# Antibody Fv variants against the Mogibacterium Asp23/Gls24 family envelope stress response protein

Target sequence: MQVLNKSHYGAINITKQVMNKLVLDELLKYEDIVFPCSQTGKPLKKGFFSGINELLSSIEIHEAANGTYIVFYIIVKFGESINEISNAIFDSIERDFEMFSLVKPVEIKACIKGVQAEHLTRRDVEVIRTNE

Starting Fv, with its heavy chain (HC) and light chain (LC) each numbered sequentially: VH: QVQLVQSGAEVKKPGASVKVSCKGSGYTLTSYFLHWVRQAPGQRLEWIGEIIPAIRHAKYNQKFKGRVTLTVDISASTAYMELSSLRSEDTAVYYCARLGSRLQFDIWGQGTLVTVSS VL: DVVMTQSPLSLPVTPGEPASISCRSSQSLDRLFLLPNLNWYLQKPGQSPQLLIYGASNRASGVPDRFSGSGSGTDFTLKISRVEAEDVGVYYCMQADERPYTFGQGTKVEIK

In silico complex, binder last:
């Protein structure tokens, strides 16, 4: 058990909060390379009042009958391999889920909404890992 | 068996450079960050830096800025640490270590003694 | 840089007795919903460090349950419920909350 504040809250709500935080943790390990963004590609920043809550909007957790689906939205630094970054993040998310005794996600999707060089260039690229 | 196996001990003169290798086996090198840590005789462990092998991206402890270079050869499953402009205070055992998902060094190399003497 | 301070620096123990090591960080390591990024390592004589505890309180694989970690905020403790001869070595705490990652001074545990 890796959760400090496990309580009498509903198990589903606490589980989703943990999943969101695990995914965000993995994105933030890539500071200066990977930038969380909105579904429309707007870069997200830590807010004065909301702290990391705006950053969490870059992540969607969907519970379906056959398991958990994860989507995250990012901008990637120019010159970096989108495929290599995405797969490294997927590996890390799966390890986190295992360490927290969470069921392995059925699918993890990275939505690359832009590439950051001197200027931000819009993209619409997806990298998907599916587990049966 | 997950292992990190490092190159052998080195004796260097001040001003020289050293390149230490760290070969990973039993796991996919690109799935984990790899870190370097050193320990001078009788001193605490000291973090040198990290490399993200999947994208060959490195970050360094500012203490070593300009003198350390971390690289990786993915096809050989081997990481390298090069330390230049060696000084006698760089005499230490240098470790590579794999970073787990909870930011824990779960696998360590056996260490490489680098001795800097004139 | 986050400063990690261990106490005591030297800990002679009698086999079979408990031991306790303190680690203090210069800033809080508390995190919402997740455990602190605080690790404990043992470096036995002539060996590389080995992971004992991660997340302040989780034992690494293969670590005996006589080892336990606790703490939050700035104050963390490693306890050995009954010290054995094989537990001799230097114990280090490490924070991984922000770069550069930093270690305590080490606590040398010896059999007296």
């Amino acid at each position: 058990m890796q959760v400090l504040n496990k309580s009498h809250y509903g198990a589903i709500n606490i589980t989703k909060q943990v999943m969101n935080k695990l995914v965000l943790d993995e994105l933030l390990k890539y500071e200066d390379i990977v930038f969380p963004c909105s579904q429309t590609g707007k870069p997200l920043k830590k807010g004065f009042f909301s702290g990391i809550n705006e950053l969490l909007s870059s992540i969607e957790i969907h519970e379906a009958a056959n398991g958990t689906y994860i989507v995250f939205y990012i901008i990637v630094k120019f010159g970096e391999s989108i495929n290599e970054i995405s797969n490294a993040i997927f590996d890390s998310i799966e390890r986190d889920f295992e360490m927290f005794s969470l069921v392995k996600p059925v699918e993890i999707k990275a939505c690359i909404k832009g590439v950051q060089a001197e200027h931000l260039t819009r993209r619409d690229v997806e990298v998907i890992r599916t587990n049966e | 068996q997950v292992q990190l196996v490092q190159s052998g001990a080195e004796v260097k003169k001040p001003g020289a450079s050293v390149k230490v290798s760290c070969k990973g086996s039993g796991y996919t090198l690109t799935s984990y960050f790899l870190h370097w840590v050193r320990q001078a005789p009788g001193q605490r462990l000291e973090w040198i830096g990290e490399i993200i092998p999947a994208i060959r991206h490195a970050k360094y402890n500012q203490k070593f800025k300009g003198r350390v270079t971390l690289t990786v050869d993915i096809s050989a499953s081997t990481a390298y640490m090069e330390l230049s402009s060696l000084r006698s205070e760089d005499t230490a055992v240098y470790y590579c270590a794999r970073l787990g998902s909870r930011l824990q060094f779960d696998i360590w190399g056996q260490g490489t003694l680098v001795t800097v003497s004139s | 840089d986050v400063v990690m301070t261990q106490s005591p620096l030297s800990l002679p123990v009698t086999p079979g007795e408990p031991a306790s090591i303190s680690c203090r960080s210069s800033q809080s390591l508390d995190r919402l919903f997740l455990l602190p990024n605080l690790n404990w390592y043992l470096q036995k004589p002539g060996q590389s460090p080995q992971l004992l505890i991660y997340g302040a309180s989780n034992r690494a694989s293969g670590v005996p349950d006589r080892f336990s970690g606790s703490g939050s905020g700035t104050d963390f403790t490693l306890k050995i419920s009954r010290v054995e001869a094989e537990d001799v070595g230097v114990y280090y705490c490490m924070q991984a909350d922000e770069r550069p990652y930093t270690f305590g001074q080490g606590t040398k545990v010896e059999i007296k």

All structures and binding effects described here are computed predictions, and none has been measured.

## HC CDR3 and LC CDR1

Q: With glutamine in place of HC Leu103, is binding to the target tightened or loosened?

A: Seemingly neither, according to the prediction, so the starting design remains the running best. Leucine rests against target Lys29, whereas glutamine hydrogen-bonds to it. Nearby, HC Arg102 gains a hydrogen bond to the backbone of target Met99 but loses its salt bridges to target Asp25 and Asp96. Gains and losses may roughly cancel.

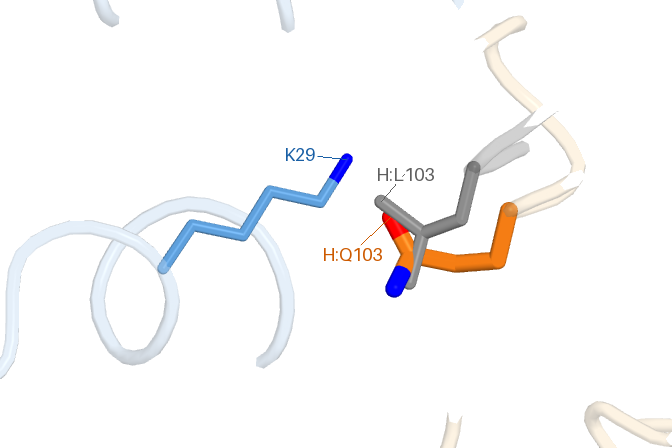
Glutamine (orange) in place of HC Leu103 (gray), with target Lys29 (blue). Dashes in these pictures mark polar contacts in a single prediction; the description keeps to bonds found in a majority of the models.

Q: True or false: leucine in place of LC Phe33 would boost the binder's affinity for the target.

A: True, predicted affinity goes up, and LC Leu33 joins the running best. Both side chains lie against target Gln17, so the contacts do not explain the gain.

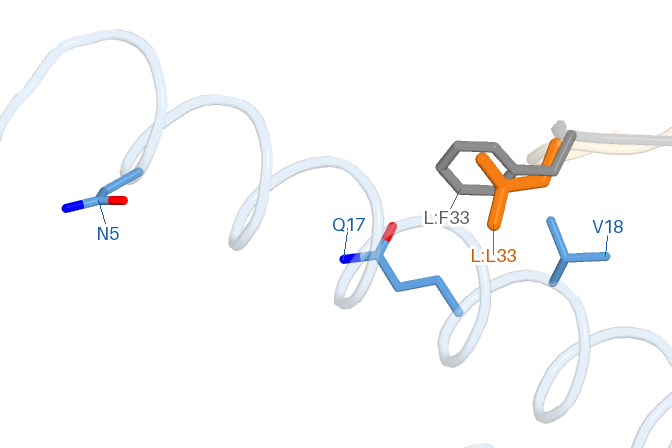
Leucine in place of LC Phe33, with target Asn5, Gln17 and Val18.

Q: True or false: the variant with tyrosine in place of LC Leu34 would outperform the running best in binding the target.

A: False, it is predicted to underperform, and leucine stays. Leucine nestles among target Lys21, Leu22 and Phe100, while tyrosine keeps only Lys21. Salt bridges from HC Arg102 to target Glu26 and from LC Arg31 to target Asp25 also disappear. The bulkier, hydroxyl-tipped ring probably fits this largely nonpolar patch poorly.

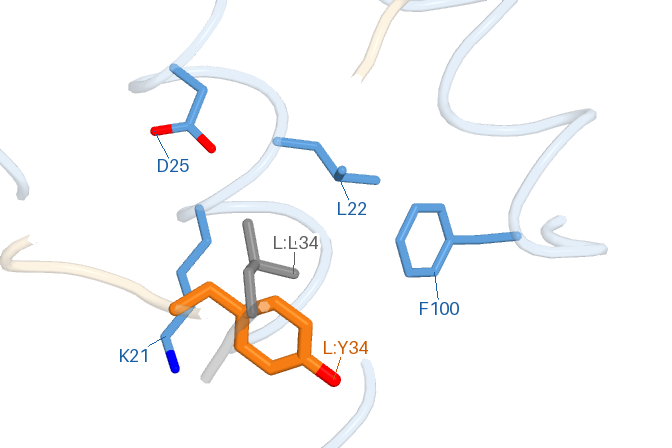
Tyrosine in place of LC Leu34, with target Lys21, Leu22, Asp25 and Phe100.

Q: If lysine in place of HC Arg102 were the only difference from the running best, would binding remain the same?

A: No, predicted binding would decrease sharply, so the replacement is dropped. Arginine forms salt bridges with target Asp25, Glu26 and Asp96 and leans on Met99 and Phe100, though it sits near the like charge of Lys29. Lysine keeps only the nonpolar contacts, and HC Ser101 and Leu103 lose their hold on target Lys29. Positive charge alone seems insufficient, and arginine's broad, flat end may matter.

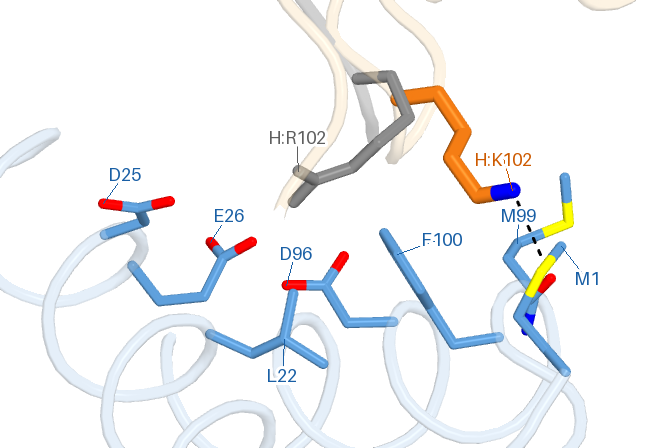
Lysine in place of HC Arg102, with target Asp25, Glu26, Asp96, Met99 and Phe100.

Q: With asparagine in place of HC Arg102, is binding tightened or loosened?

A: Loosened, by the look of the prediction, and the running best stands. Asparagine gives up arginine's salt bridges and nonpolar contacts for a hydrogen bond to target Gln2. The backbone hydrogen bond from HC Ser101 to target Lys29 goes too. A short polar side chain probably leaves this site underfilled.

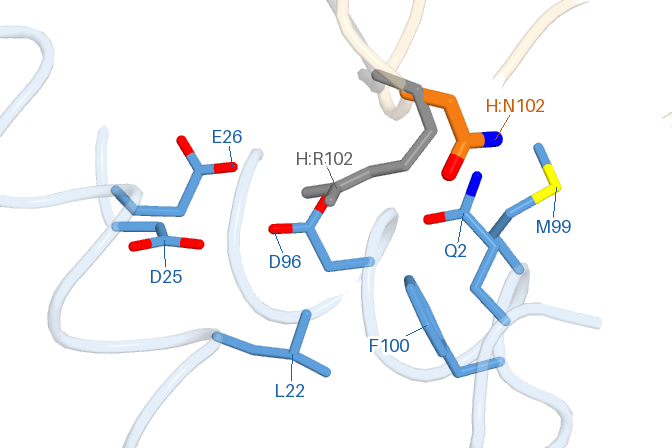
Asparagine in place of HC Arg102, with target Gln2, Asp25, Glu26, Asp96, Met99 and Phe100.

## The CDR1 loops and HC CDR3

Q: True or false: asparagine in place of HC Phe33, together with isoleucine in place of HC Arg102, would boost affinity.

A: False; computed affinity falls steeply, and neither is kept. HC Phe33 lies against target Lys29 and Tyr30, whereas asparagine only grazes Lys29. Isoleucine lacks arginine's salt bridges and hardly reaches target Phe100, and LC Arg31 loses its salt bridge to target Asp25. Both replaced positions lose packing, so the blame cannot be assigned to either alone.

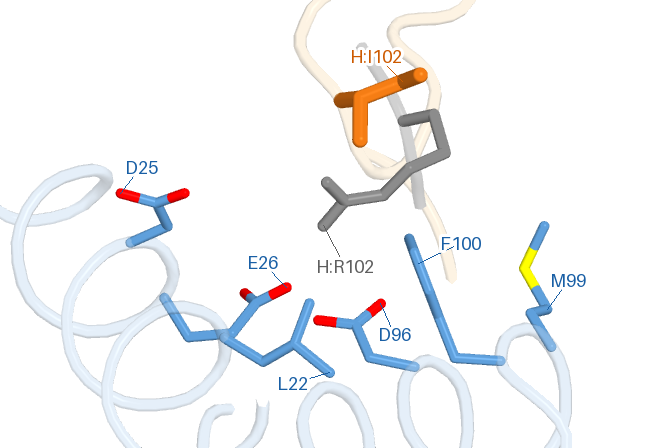
Isoleucine in place of HC Arg102, with target Asp25, Glu26, Asp96, Met99 and Phe100.

Q: True or false: the variant with alanine in place of HC Ser31 would outperform the running best.

A: False, the two are predicted to roughly tie, and serine stays. Either residue makes a backbone hydrogen bond to target Arg95, which suggests that the serine hydroxyl adds little. Elsewhere, HC Arg56 gains a salt bridge to target Glu84 as HC Arg102 loses its bridge to target Glu26.

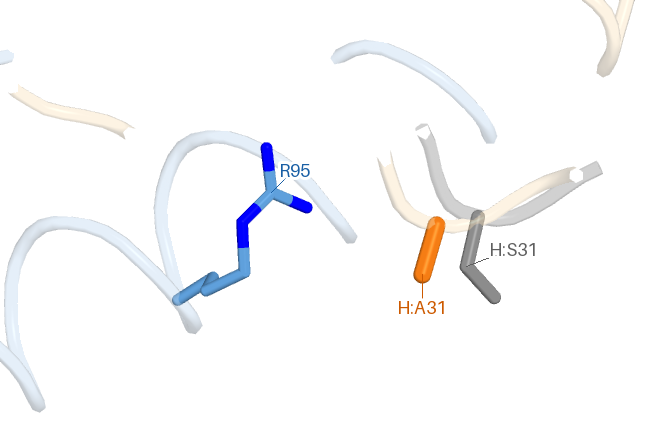
Alanine in place of HC Ser31, with target Arg95.

Q: If valine in place of LC Leu32 and glutamine in place of LC Leu33 were the only differences from the running best, would binding remain the same?

A: Yes, modelled binding would remain about the same, and neither is carried forward. Valine preserves the contact with target Ile52, while glutamine leaves target Gln17 and merely brushes Asp25. A new hydrogen bond from HC Ser101 to target Asp96 may offset the lost salt bridge from LC Arg31 to target Asp25.

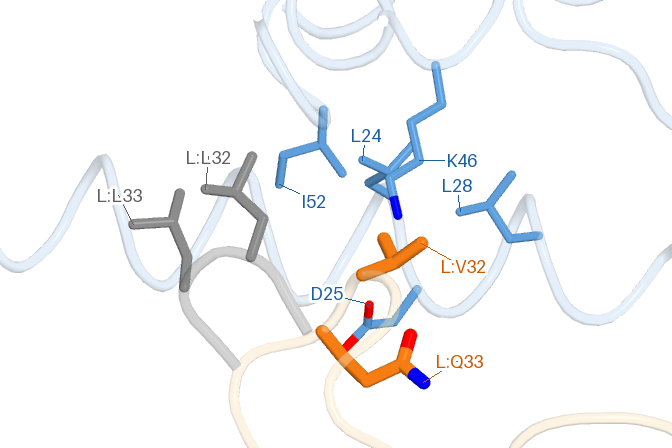
Valine and glutamine in place of LC Leu32 and Leu33, with the old binder laid onto the new pose beside target Leu24, Asp25, Leu28, Lys46 and Ile52.

Q: With phenylalanine in place of HC Arg102, is binding tightened or loosened?

A: Tightened, going by the prediction, and HC Phe102 enters the running best. The ring keeps the contacts with target Met99 and Phe100, shedding both the salt bridges and the charge near target Lys29. The pose shifts: HC Ser101 hydrogen-bonds to target Asp96, LC Leu33 moves from target Gln17 to Lys21 and Leu24, and LC Leu34 leaves target Phe100. Taken with the earlier steps, this suggests that a large, flat group matters more here than charge.

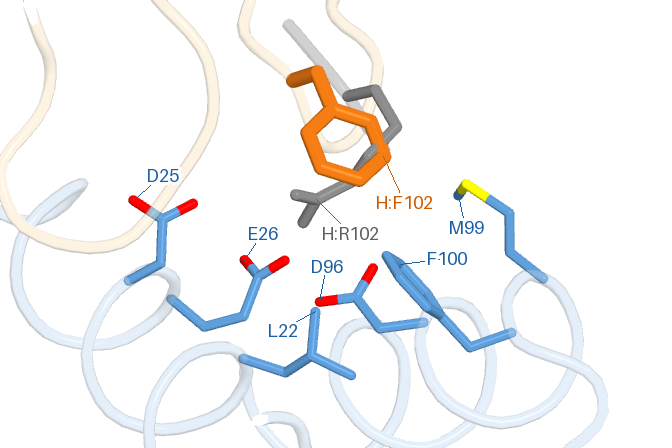
Phenylalanine in place of HC Arg102, with target Asp25, Glu26, Asp96, Met99 and Phe100.

## HC CDR2

Q: True or false: phenylalanine in place of HC Ile55 would boost affinity.

A: False; predicted affinity drops greatly, and isoleucine stays. Isoleucine sits against target Ile33, Glu84 and Ile85. Phenylalanine trades Glu84 for target Tyr30 and Glu80, while HC Lys59 loses its hydrogen bond to the backbone of target Glu31. The ring may be too bulky to fit without disturbing the loop.

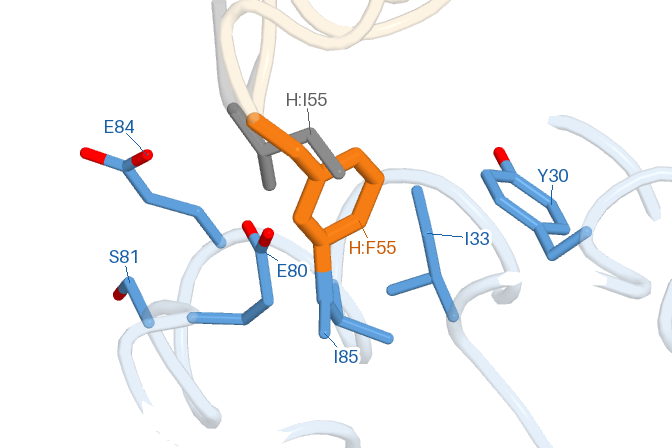
Phenylalanine in place of HC Ile55, with target Tyr30, Ile33, Glu80, Glu84 and Ile85.

Q: True or false: the variant with tyrosine in place of HC Ile55 and tryptophan in place of HC Ser101 would outperform the running best.

A: False, it is predicted to underperform by a wide margin and is set aside. In the running best, isoleucine meets target Ile33, Glu84 and Ile85, while serine hydrogen-bonds to target Asp96 and, through its backbone, Lys29. The variant cannot be placed reliably on the target, so its contacts are unknown. Crowding is plausible at either position.

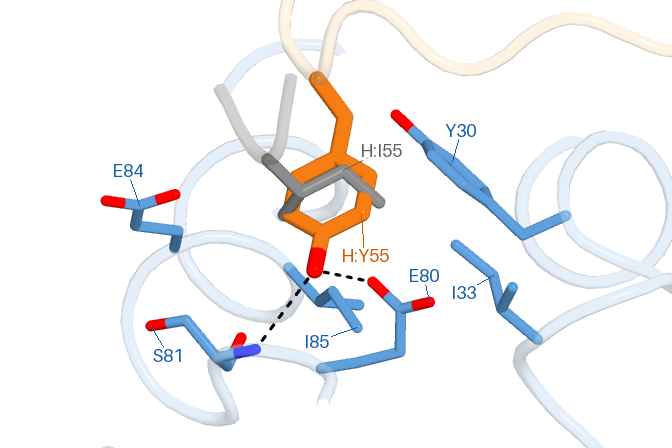
Tyrosine in place of HC Ile55, with target Tyr30, Ile33, Glu80, Glu84 and Ile85.

Q: If tryptophan in place of HC Ile55 were the only difference from the running best, would binding remain the same?

A: No, it is expected to decrease greatly, and isoleucine is again retained. The modelled pose is too uncertain to show what becomes of the contacts with target Ile33, Glu84 and Ile85. Every variant with a ring here fares badly, which points to limited room.

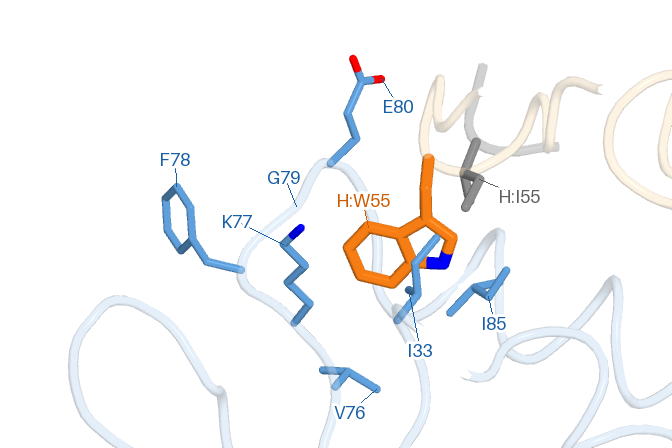
Tryptophan in place of HC Ile55, with target Ile33, Phe78, Glu80 and Ile85.

## The CDR1 loops and HC CDR2

Q: With phenylalanine in place of HC Tyr32 and serine in place of LC Leu32, is binding tightened or loosened?

A: Tightened, as modelled, and both join the running best. Phenylalanine lies against target Arg95 just as tyrosine does. Serine exchanges leucine's contacts with target Lys46 and Ile52 for a hydrogen bond to Asp25, whose carboxylate is a natural partner for a hydroxyl. HC Ser31 loses a hydrogen bond to target Asp91. This step does not show which replacement brings the gain.

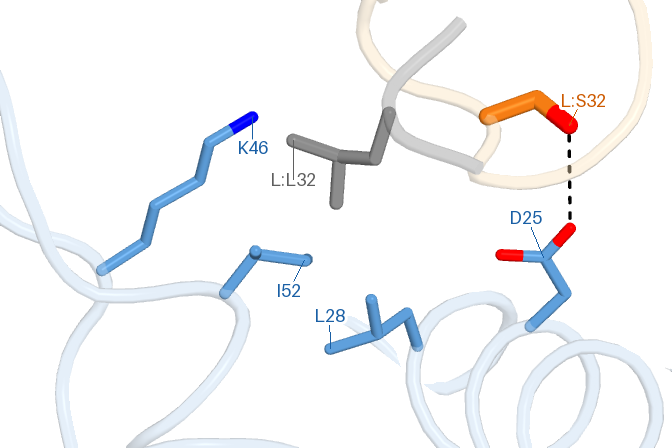
Serine in place of LC Leu32, with target Asp25, Leu28, Lys46 and Ile52.

Q: True or false: tyrosine in place of HC Lys59 would boost affinity.

A: True, computed affinity rises, and tyrosine is kept. Like lysine, it hydrogen-bonds to the backbone of target Glu31, but it also packs against that residue, which may explain the gain. Meanwhile, HC Ile55 trades target Ile33 for Tyr30, and LC Leu34 picks up target Val18.

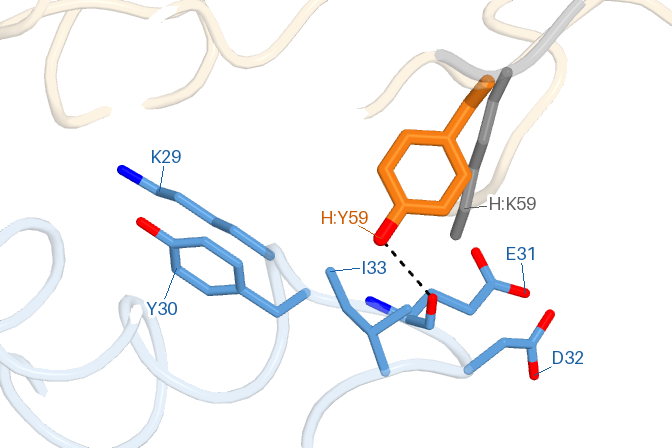
Tyrosine in place of HC Lys59, with target Lys29, Tyr30, Glu31, Asp32 and Ile33.

## The whole interface

The best design in the series carries HC Phe32, Tyr59 and Phe102 with LC Ser32 and Leu33, and is predicted to bind far better than the start.

Its sequence: VH: QVQLVQSGAEVKKPGASVKVSCKGSGYTLTSFFLHWVRQAPGQRLEWIGEIIPAIRHAYYNQKFKGRVTLTVDISASTAYMELSSLRSEDTAVYYCARLGSFLQFDIWGQGTLVTVSS VL: DVVMTQSPLSLPVTPGEPASISCRSSQSLDRSLLLPNLNWYLQKPGQSPQLLIYGASNRASGVPDRFSGSGSGTDFTLKISRVEAEDVGVYYCMQADERPYTFGQGTKVEIK

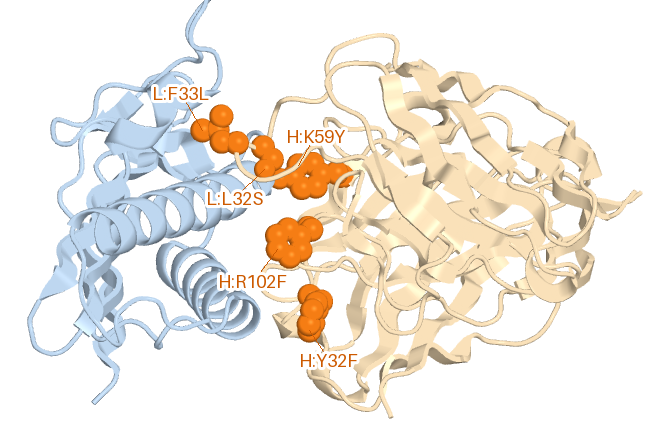
The final complex, with the target pale blue, the binder pale orange and the side chains that differ from the start as orange spheres.

The predictions favor nonpolar side chains matched in shape to each patch: a flat ring at HC 102 against target Met99 and Phe100, compact isoleucine at HC 55 against target Glu84 and Ile85, and leucine at LC 33 and 34 around target Lys21. Along target Lys29 to Glu31, the favored design sets HC Phe33 and Tyr59, the latter combining packing with a hydrogen bond. Its HC Ser101 and LC Ser32 offer small polar partners to target Asp96 and Asp25, and HC Phe32 covers target Arg95, although these positions and HC 33 are varied only in pairs. Unvaried HC Arg56 and LC Arg99 form salt bridges with target Glu84 and Glu31.

HC 31 and 103 appear tolerant of the replacements tried. The predictions argue against aromatic rings at HC 55, tyrosine at LC 34, and lysine or asparagine at HC 102.